Scientist: The target is an acylphosphatase from unclassified Bacteroidota, with this sequence: MNSVSRVRIVITGNAQRVGFRHRAFQAAVALGITGKAMYVDQSLVIEAEGNDSDLGMFISWCHKGPAGSVIDNIEVVAIEKLHSKSFDIVSGVLAAKPLVTINV

The starting antibody Fv is: VH: EVQLQQSGPDLVKPGASVKISCKTSGYTFTDNSMHWVKQSHGKSLEWIGGIYPDSGRTSYNQKFKDKATMTVDKSSSTGYMELRSLTSEDSAVYYCTRYGLDDDSFTISVYWGQGTLVTVSS VL: DIQMTQTTSSLSASLGDRVTITCSASQGILFSLNWYQQKPDGTVKLLIYYASNLGSGVPSRFSGSGSGTDYSLTISNLEPEDIATYYCQQFLGYPFTFGGGTKLEIK

Predicted structure:
Amino acid sequence: MNSVSRVRIVITGNAQRVGFRHRAFQAAVALGITGKAMYVDQSLVIEAEGNDSDLGMFISWCHKGPAGSVIDNIEVVAIEKLHSKSFDIVSGVLAAKPLVTINV
Amino acid sequence: EVQLQQSGPDLVKPGASVKISCKTSGYTFTDNSMHWVKQSHGKSLEWIGGIYPDSGRTSYNQKFKDKATMTVDKSSSTGYMELRSLTSEDSAVYYCTRYGLDDDSFTISVYWGQGTLVTVSS
Amino acid sequence: DIQMTQTTSSLSASLGDRVTITCSASQGILFSLNWYQQKPDGTVKLLIYYASNLGSGVPSRFSGSGSGTDYSLTISNLEPEDIATYYCQQFLGYPFTFGGGTKLEIK
């Protein structure tokens, strides 16, 4: 019934200075979601892993966001599971790195 | 009881604008998003966009970003959607909806207004 | 955009019947799907949220199921007030999108 998936959620807009990462952590704990939340350049990036129904609820919360947030866009992409054991807040993350470098 | 009362039907000329109101009661206006939906000819439903009354934050379906403008008046608990540069393709019933998510239970509730018919006549 | 498809546009059934209405998404939507009922007078109400949860005040003869891309609404023991058009809607990502609707008639 409920398979486990991992997604990357990229939220653009003014999500900083409103406690979005901490509110996301609270929602993740309530739903049994593992992964991490970090700022990458001007985006909030959340990797979330859990059963599909709880992930859907978590993403629905992300569309609402905490009070004072400004959300221009949310992108959700399936990614490979990492079997995370907790949901971590990553402090001070800055530059995006290339997803894959292909040397063929 | 949650109520969304929309303004009455409009008959308008091509090229004009119309502004539809959605007056709400029975819930805290700023805690929930309001969304607008177009229904053409009594069949297909299209999401126009959503607005968060607390911040005034909007998200638009790209198809409608040059057509529709959503606003709110927090003091009267009323949302608005203005449609501009009207053509016959804009003739439809327009609904406002109140979309709520409970942060503790993650329960969703959605209430719909009664709809507003907009007819664009040549 | 995530396309939502309801292949059956209209459906006739007898009172007391069990009816299933289907909806498929162009990609997995993680149970992020609502079902709505639109009565002939145009009034719309939420029936099912998160694919399977009953909305407030909705009779238990309505149920939802599915996963991944394929979802369904089941109405057991049809009653006259169930004459309506039923729409699915995904809310995983913007733009939120609706199925084309399934009109239910009682024969």
């Amino acid at each position: 019934m409920n398979s486990v998936s991992r997604v990357r959620i990229v939220i653009t807009g003014n999500a900083q200075r409103v406690g979005f990462r901490h509110r996301a952590f609270q929602a993740a704990v309530a739903l049994g979601i593992t992964g991490k939340a970090m700022y990458v350049d001007q985006s909030l990036v959340i990797e979330a892993e859990g059963n599909d129904s709880d992930l859907g609820m978590f993403i629905s919360w992300c569309h609402k966001g905490p009070a004072g947030s400004v959300i221009d866009n949310i992108e959700v992409v399936a990614i490979e599971k990492l079997h995370s054991k907790s949901f971590d807040i990553v402090s001070g993350v800055l530059a995006a790195k290339p997803l894959v470098t292909i040397n063929v | 009881e949650v109520q969304l009362q929309q303004s009455g039907p409009d008959l308008v000329k091509p090229g004009a604008s119309v502004k539809i109101s959605c007056k709400t009661s029975g819930y805290t206006f700023t805690d929930n998003s309001m969304h607008w939906v177009k229904q053409s000819h009594g069949k297909s439903l299209e999401w126009i966009g959503g607005i968060y009354p607390d911040s005034g934050r909007t998200s638009y379906n790209q198809k409608f970003k040059d057509k529709a403008t959503m606003t709110v008046d927090k003091s009267s608990s009323t949302g608005y959607m203005e449609l501009r540069s009207l053509t016959s393709e804009d003739s439809a019933v327009y609904y406002c909806t109140r979309y709520g998510l409970d942060d503790d239970s993650f329960t969703i509730s959605v209430y719909w207004g009664q709809g507003t018919l907009v007819t664009v006549s040549s | 955009d995530i396309q939502m498809t309801q292949t059956t546009s209209s459906l006739s059934a007898s009172l007391g019947d069990r009816v299933t209405i289907t909806c498929s998404a162009s990609q997995g939507i993680l149970f992020s799907l609502n079902w709505y009922q639109q009565k002939p007078d145009g009034t719309v109400k939420l029936l099912i949220y998160y694919a399977s949860n009953l909305g407030s005040g909705v009779p238990s003869r309505f149920s939802g199921s599915g996963s991944g891309t394929d979802y369904s609404l089941t109405i057991s023991n049809l009653e006259p007030e169930d004459i309506a058009t039923y729409y699915c809607q995904q809310f995983l990502g913007y733009p939120f999108t609706f199925g084309g609707g399934t009109k239910l008639e009682i024969k």

Colleague: All the structures and binding effects here are computed predictions, which only experiments could confirm.

Scientist: Numbering each chain sequentially, with HC and LC for the antibody's heavy and light chains, what does HC D54H + LC Y50L do?

Colleague: HC D54 only grazes target G68, while LC Y50 lies against target M57 and S60 and hydrogen-bonds to that serine. Predicted affinity is much lower, and the mutant has no reliable bound arrangement. Leucine cannot supply the tyrosine's hydrogen bond, but either replacement could be responsible.

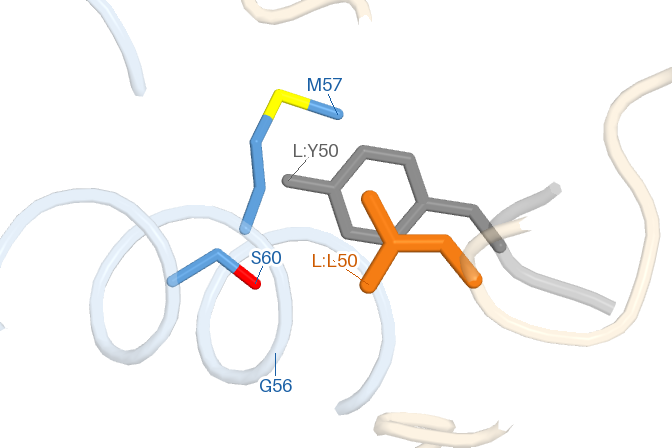
LC Y50L is shown with the old side chain in gray, the new one in orange, and target G56, M57 and S60 in blue. In every panel, a dashed line is a polar contact in that particular model; the text goes by what most predictions agree on, which may be fewer bonds.

Scientist: What about HC Y99G?

Colleague: HC Y99, in CDR-H3, hydrogen-bonds to target S60. With glycine there, the modelled interaction gets far weaker and the antibody's placement becomes uncertain. Removing the large side chain probably leaves a gap, and may also loosen the loop.

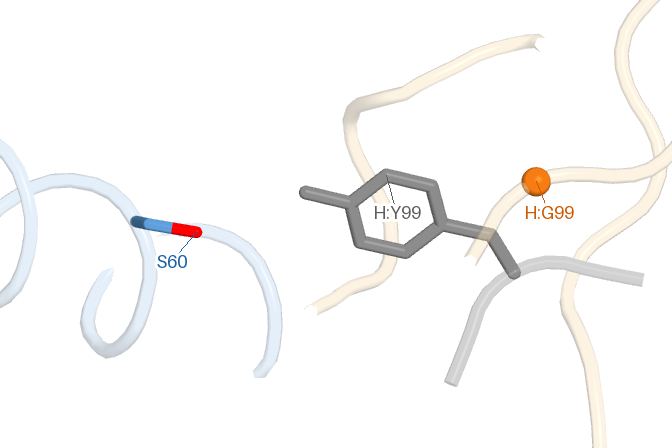
HC Y99G is shown beside target S60.

Scientist: How does LC F31R fare?

Colleague: This CDR-L1 phenylalanine rests on target N2, D52 and S53. Arginine gives much lower predicted affinity, with no dependable structure to inspect. A positive charge near target D52 looks attractive, but I suspect this patch is better served by a flat ring than by a flexible, charged chain.

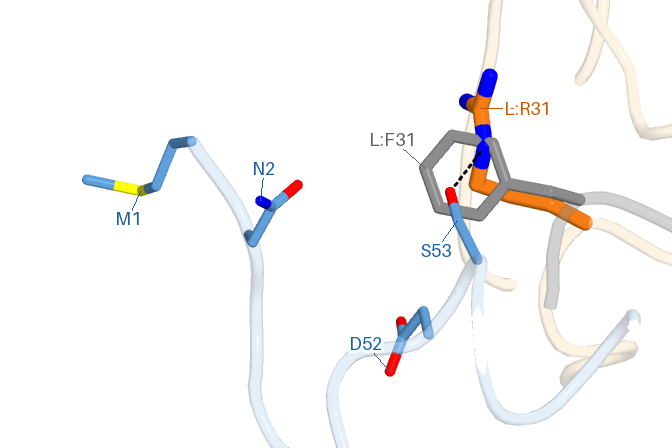
LC F31R appears with target M1, N2, D52 and S53.

Scientist: And HC S59D + HC F106E?

Colleague: HC S59 just brushes target I71, whereas HC F106, in CDR-H3, sits on target A27, A30, L31 and M57. The modelled interaction is far weaker, and the new contacts cannot be trusted. Burying a carboxylate on that nonpolar helical surface would likely be costly, although the aspartate may also contribute.

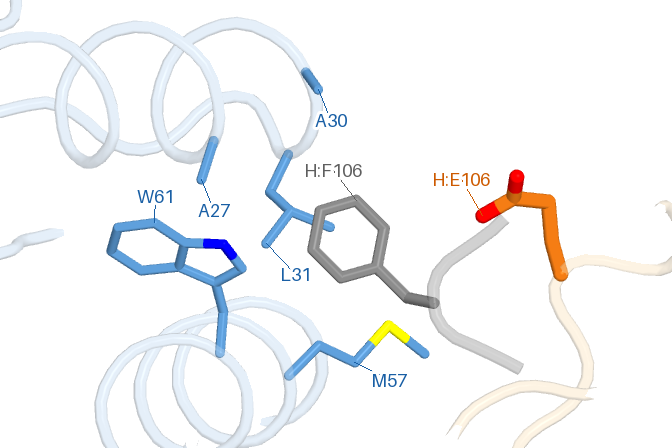
HC F106E is overlaid on the earlier design's pose, with target A27, A30, L31, M57 and W61.

Scientist: What happens with HC S55L + HC F106M?

Colleague: HC S55 has no consistent partner on the target, and HC F106 covers that same nonpolar patch. Again predicted affinity is much lower, and no convincing complex emerges. Methionine is hydrophobic, so the ring's shape may matter too, but its effect cannot be separated from the leucine's.

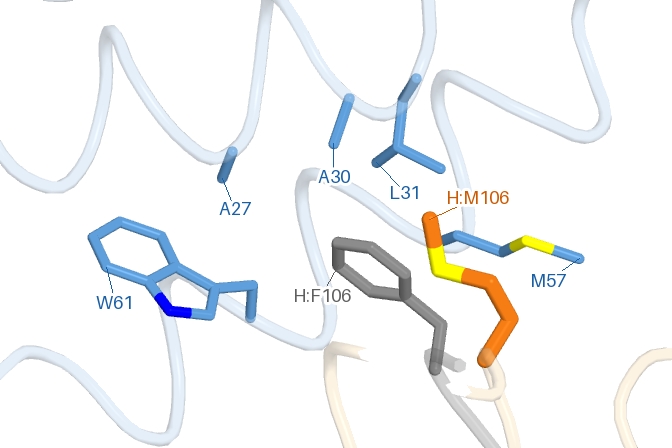
HC F106M is superimposed on the earlier design's pose, near target A27, A30, L31, M57 and W61.

Scientist: What comes of HC D103Y + LC L92E?

Colleague: HC D103 forms a salt bridge with target K64. LC L92 leans on target I59, and its backbone hydrogen-bonds to target H63. The modelled interaction gets much weaker, so the starting sequence remains the working design. The bound geometry is unresolved, but losing a charge pair and putting an acid beside an isoleucine are both plausible penalties.

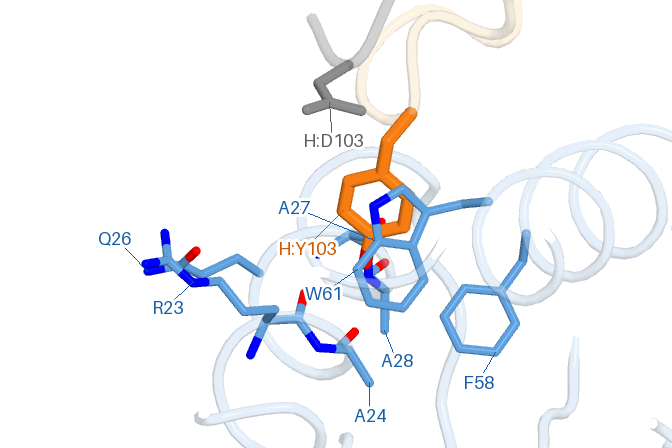
HC D103Y is placed on the earlier design's pose, among target residues including R23, A27, F58 and W61.

Scientist: How about LC Y50P + LC Y94R?

Colleague: LC Y50, in CDR-L2, contacts target M57 and S60, and LC Y94, in CDR-L3, lies against target H63. Predicted affinity is higher, and this mutant becomes the working design.

The proline keeps only the contact with target M57. The arginine touches target H63 and I71, hydrogen-bonding to the histidine and to the isoleucine's backbone. HC Y52 and HC S59 gain bonds to the backbone of target I71 and D72, respectively, while LC L92 loses its contacts. A long hydrogen-bond donor probably suits this target strand, though the gain belongs to the pair of replacements.

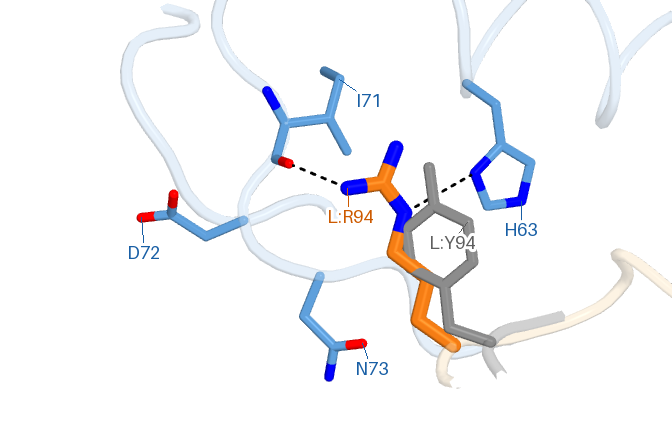
LC Y94R is drawn with target H63, I71, D72 and N73.

Scientist: From there, what does LC F31K + LC R94Y do?

Colleague: LC F31 now covers target D52 and S53, and LC R94 links target H63 to the backbone of target I71. The result is a far weaker modelled interaction, without a well-defined complex. The mutant gives up both the ring at LC 31 and the arginine's reach, and either loss could matter.

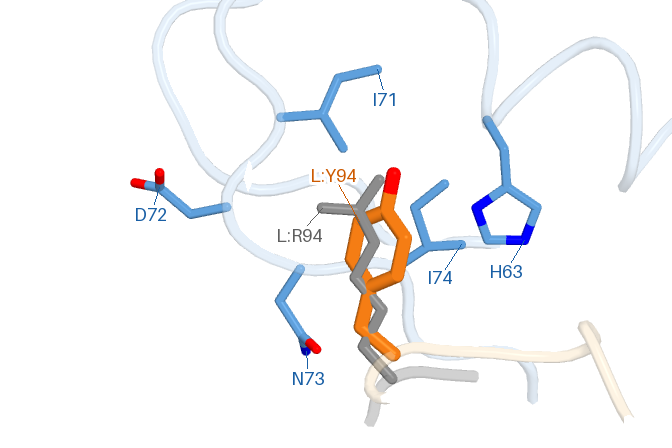
LC R94Y is shown with target H63 and I71 through I74.

Scientist: And HC Y99V + LC F96Y?

Colleague: HC Y99 here bonds to the backbone of target S60, and LC F96 sits against target H63. Predicted affinity comes out much lower. The new tyrosine adds a hydrogen bond to target H63, but the valine hardly reaches target K64. HC L101 also loses its contacts with target S60 and K64, and HC S59 its bond to target D72. Together with the glycine mutant, this suggests that the large residue at HC 99 helps support CDR-H3.

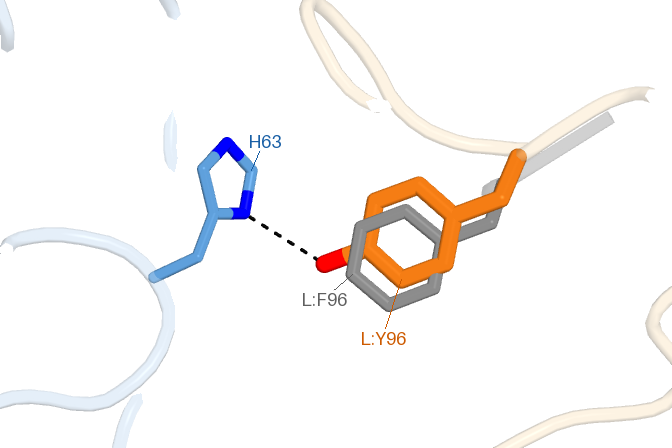
LC F96Y appears next to target H63.

Scientist: What is the effect of LC F31K + LC P50Y?

Colleague: LC F31 rests on target D52 and S53, and LC P50 on target M57. The modelled interaction gets weaker. The lysine hydrogen-bonds to target S53 but makes no salt bridge with target D52. The tyrosine recovers target S60 and LC L92 regains its contacts, while HC Y99, HC D103 and HC I108 each lose one. Losing the ring at LC 31 is a likely cost, as with arginine, though this pair does not isolate it.

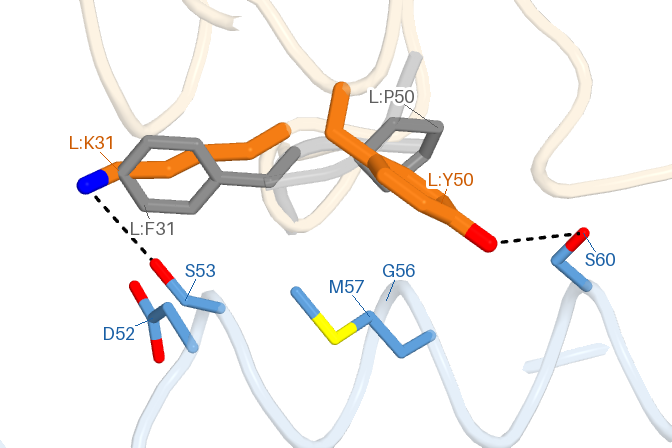
LC P50Y and LC F31K are shown with target D52, S53, G56, M57 and S60.

Scientist: Where does HC R57Y + LC R94F lead?

Colleague: HC R57, in CDR-H2, lies on target V70 and forms a salt bridge with target D72. LC R94 bonds to target H63 and the backbone of target I71. Replacing both makes predicted affinity far lower. The tyrosine still touches target V70 and the phenylalanine meets target H63 and N73, but the arginines' polar bonds are gone, as is the one from HC S59. I infer that packing alone does not satisfy this strand.

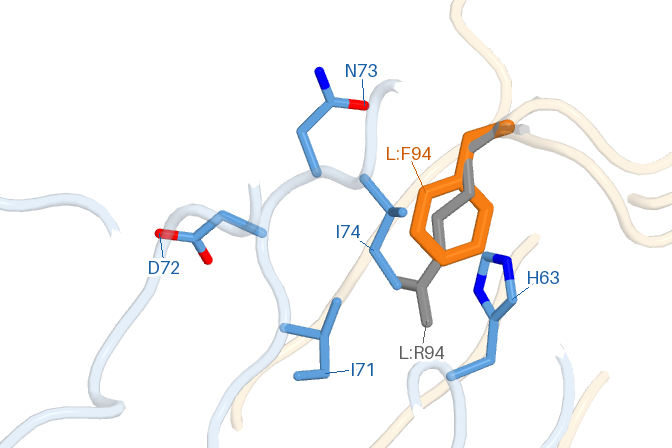
LC R94F is drawn beside target H63 and I71 through I74.

Scientist: What about LC P50E + LC N53K?

Colleague: Both sit in CDR-L2, with LC P50 against target M57 and LC N53 only skimming it. The modelled interaction gets stronger, and both replacements join the working design. The glutamate keeps that packing and hydrogen-bonds to target S60 and the backbone of target M57, while the lysine remains peripheral. LC L92 regains target I59 and H63, HC Y52 shifts its backbone partner from target I71 to H63, and HC Y99 loses its bond. The new polar contacts and restored packing may help, but neither replacement can take sole credit.

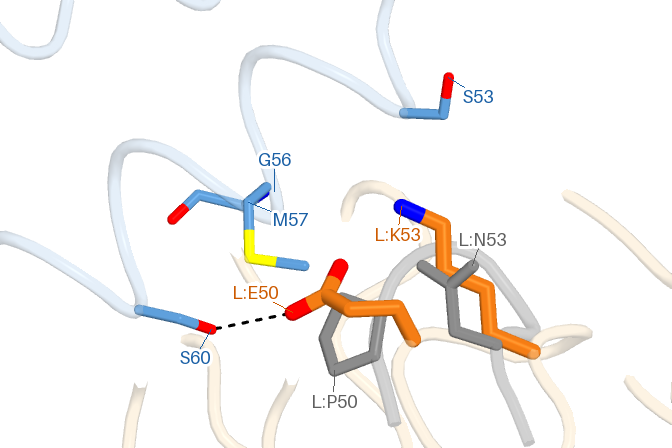
LC P50E and LC N53K appear with target S53, G56, M57 and S60.

Scientist: How does LC F31H + LC G93L compare?

Colleague: LC F31 spans target N2, D52 and S53, while LC G93, in CDR-L3, scarcely meets target H63. Predicted affinity is essentially unchanged, so the working design stays. The histidine touches only target S53, and the leucine reaches target E75 and V76. LC S32 gains a bond to the backbone of target G56, while LC R94 lets go of target H63. Gains and losses may be cancelling.

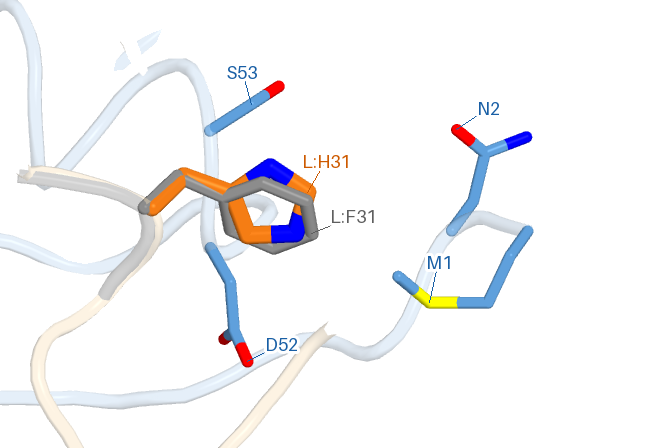
LC F31H is shown near target M1, N2, D52 and S53.

Scientist: And LC G93L by itself?

Colleague: The glycine again offers only its faint contact with target H63. This time predicted affinity is higher, and the leucine is carried forward. It settles against target V76, and LC S32 again bonds to the backbone of target G56. The added contacts apparently outweigh two lost hydrogen bonds, from LC E50 to target S60 and from LC R94 to target H63. The comparison also implies that LC F31H offsets the leucine's benefit.

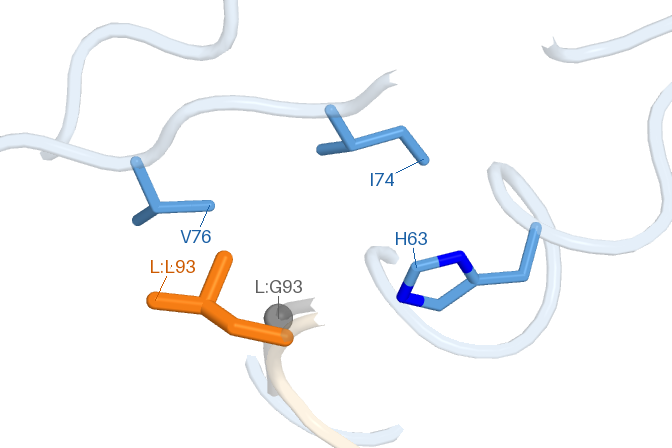
LC G93L is drawn with target H63, I74 and V76.

Scientist: What does LC R94H do?

Colleague: LC R94 now lies along target I71 and hydrogen-bonds to the backbone of target I71 and D72. With histidine, the modelled interaction gets weaker, so the arginine stays. The new ring touches only target H63, and LC Y49 loses its contact with target M57. Histidine is probably too short to reach the strand's backbone.

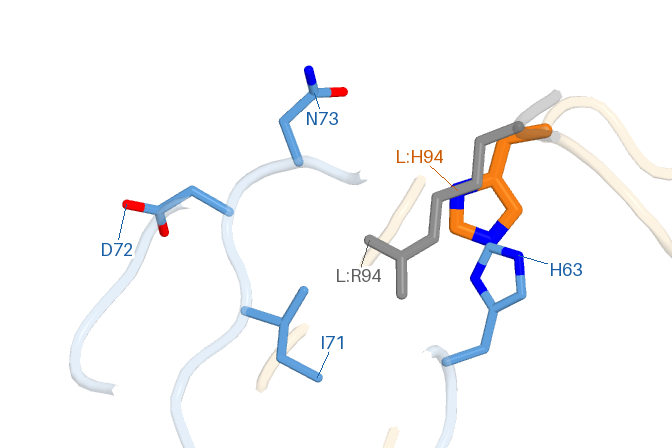
LC R94H appears beside target H63, I71, D72 and N73.

Scientist: Which design is best overall?

Colleague: It carries LC Y50E + LC N53K + LC G93L + LC Y94R, and its predicted affinity is much higher than that of the starting design. Its sequence is: VH: EVQLQQSGPDLVKPGASVKISCKTSGYTFTDNSMHWVKQSHGKSLEWIGGIYPDSGRTSYNQKFKDKATMTVDKSSSTGYMELRSLTSEDSAVYYCTRYGLDDDSFTISVYWGQGTLVTVSS VL: DIQMTQTTSSLSASLGDRVTITCSASQGILFSLNWYQQKPDGTVKLLIYEASKLGSGVPSRFSGSGSGTDYSLTISNLEPEDIATYYCQQFLLRPFTFGGGTKLEIK

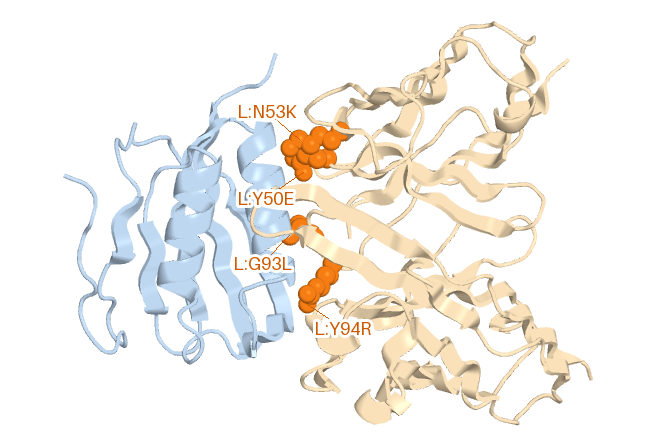
The whole final complex shows the target in pale blue and the antibody in pale orange, with side chains that differ from the start as orange spheres.

Scientist: So what does this target want from a binder?

Colleague: Along the target's strands, the predictions favor arginine at LC 94 to bond with the backbone of target I71 and D72, and leucine at LC 93 to cover target V76. They favor keeping phenylalanine at LC 31, over target N2, D52 and S53, and tyrosine at HC 99, perhaps as loop support. Near target M57, LC 50 need not be aromatic, and glutamate paired with lysine at LC 53 does well.

With less certainty, because the evidence comes from paired replacements, they favor HC F106 on the nonpolar patch around target L31, LC L92 on target I59, and salt bridges from HC R57 to target D72 and from HC D103 to target K64. They argue against long positive side chains at LC 31, small residues at HC 99, acids at HC 106 or LC 92, and rings in place of the arginines that grip the strand.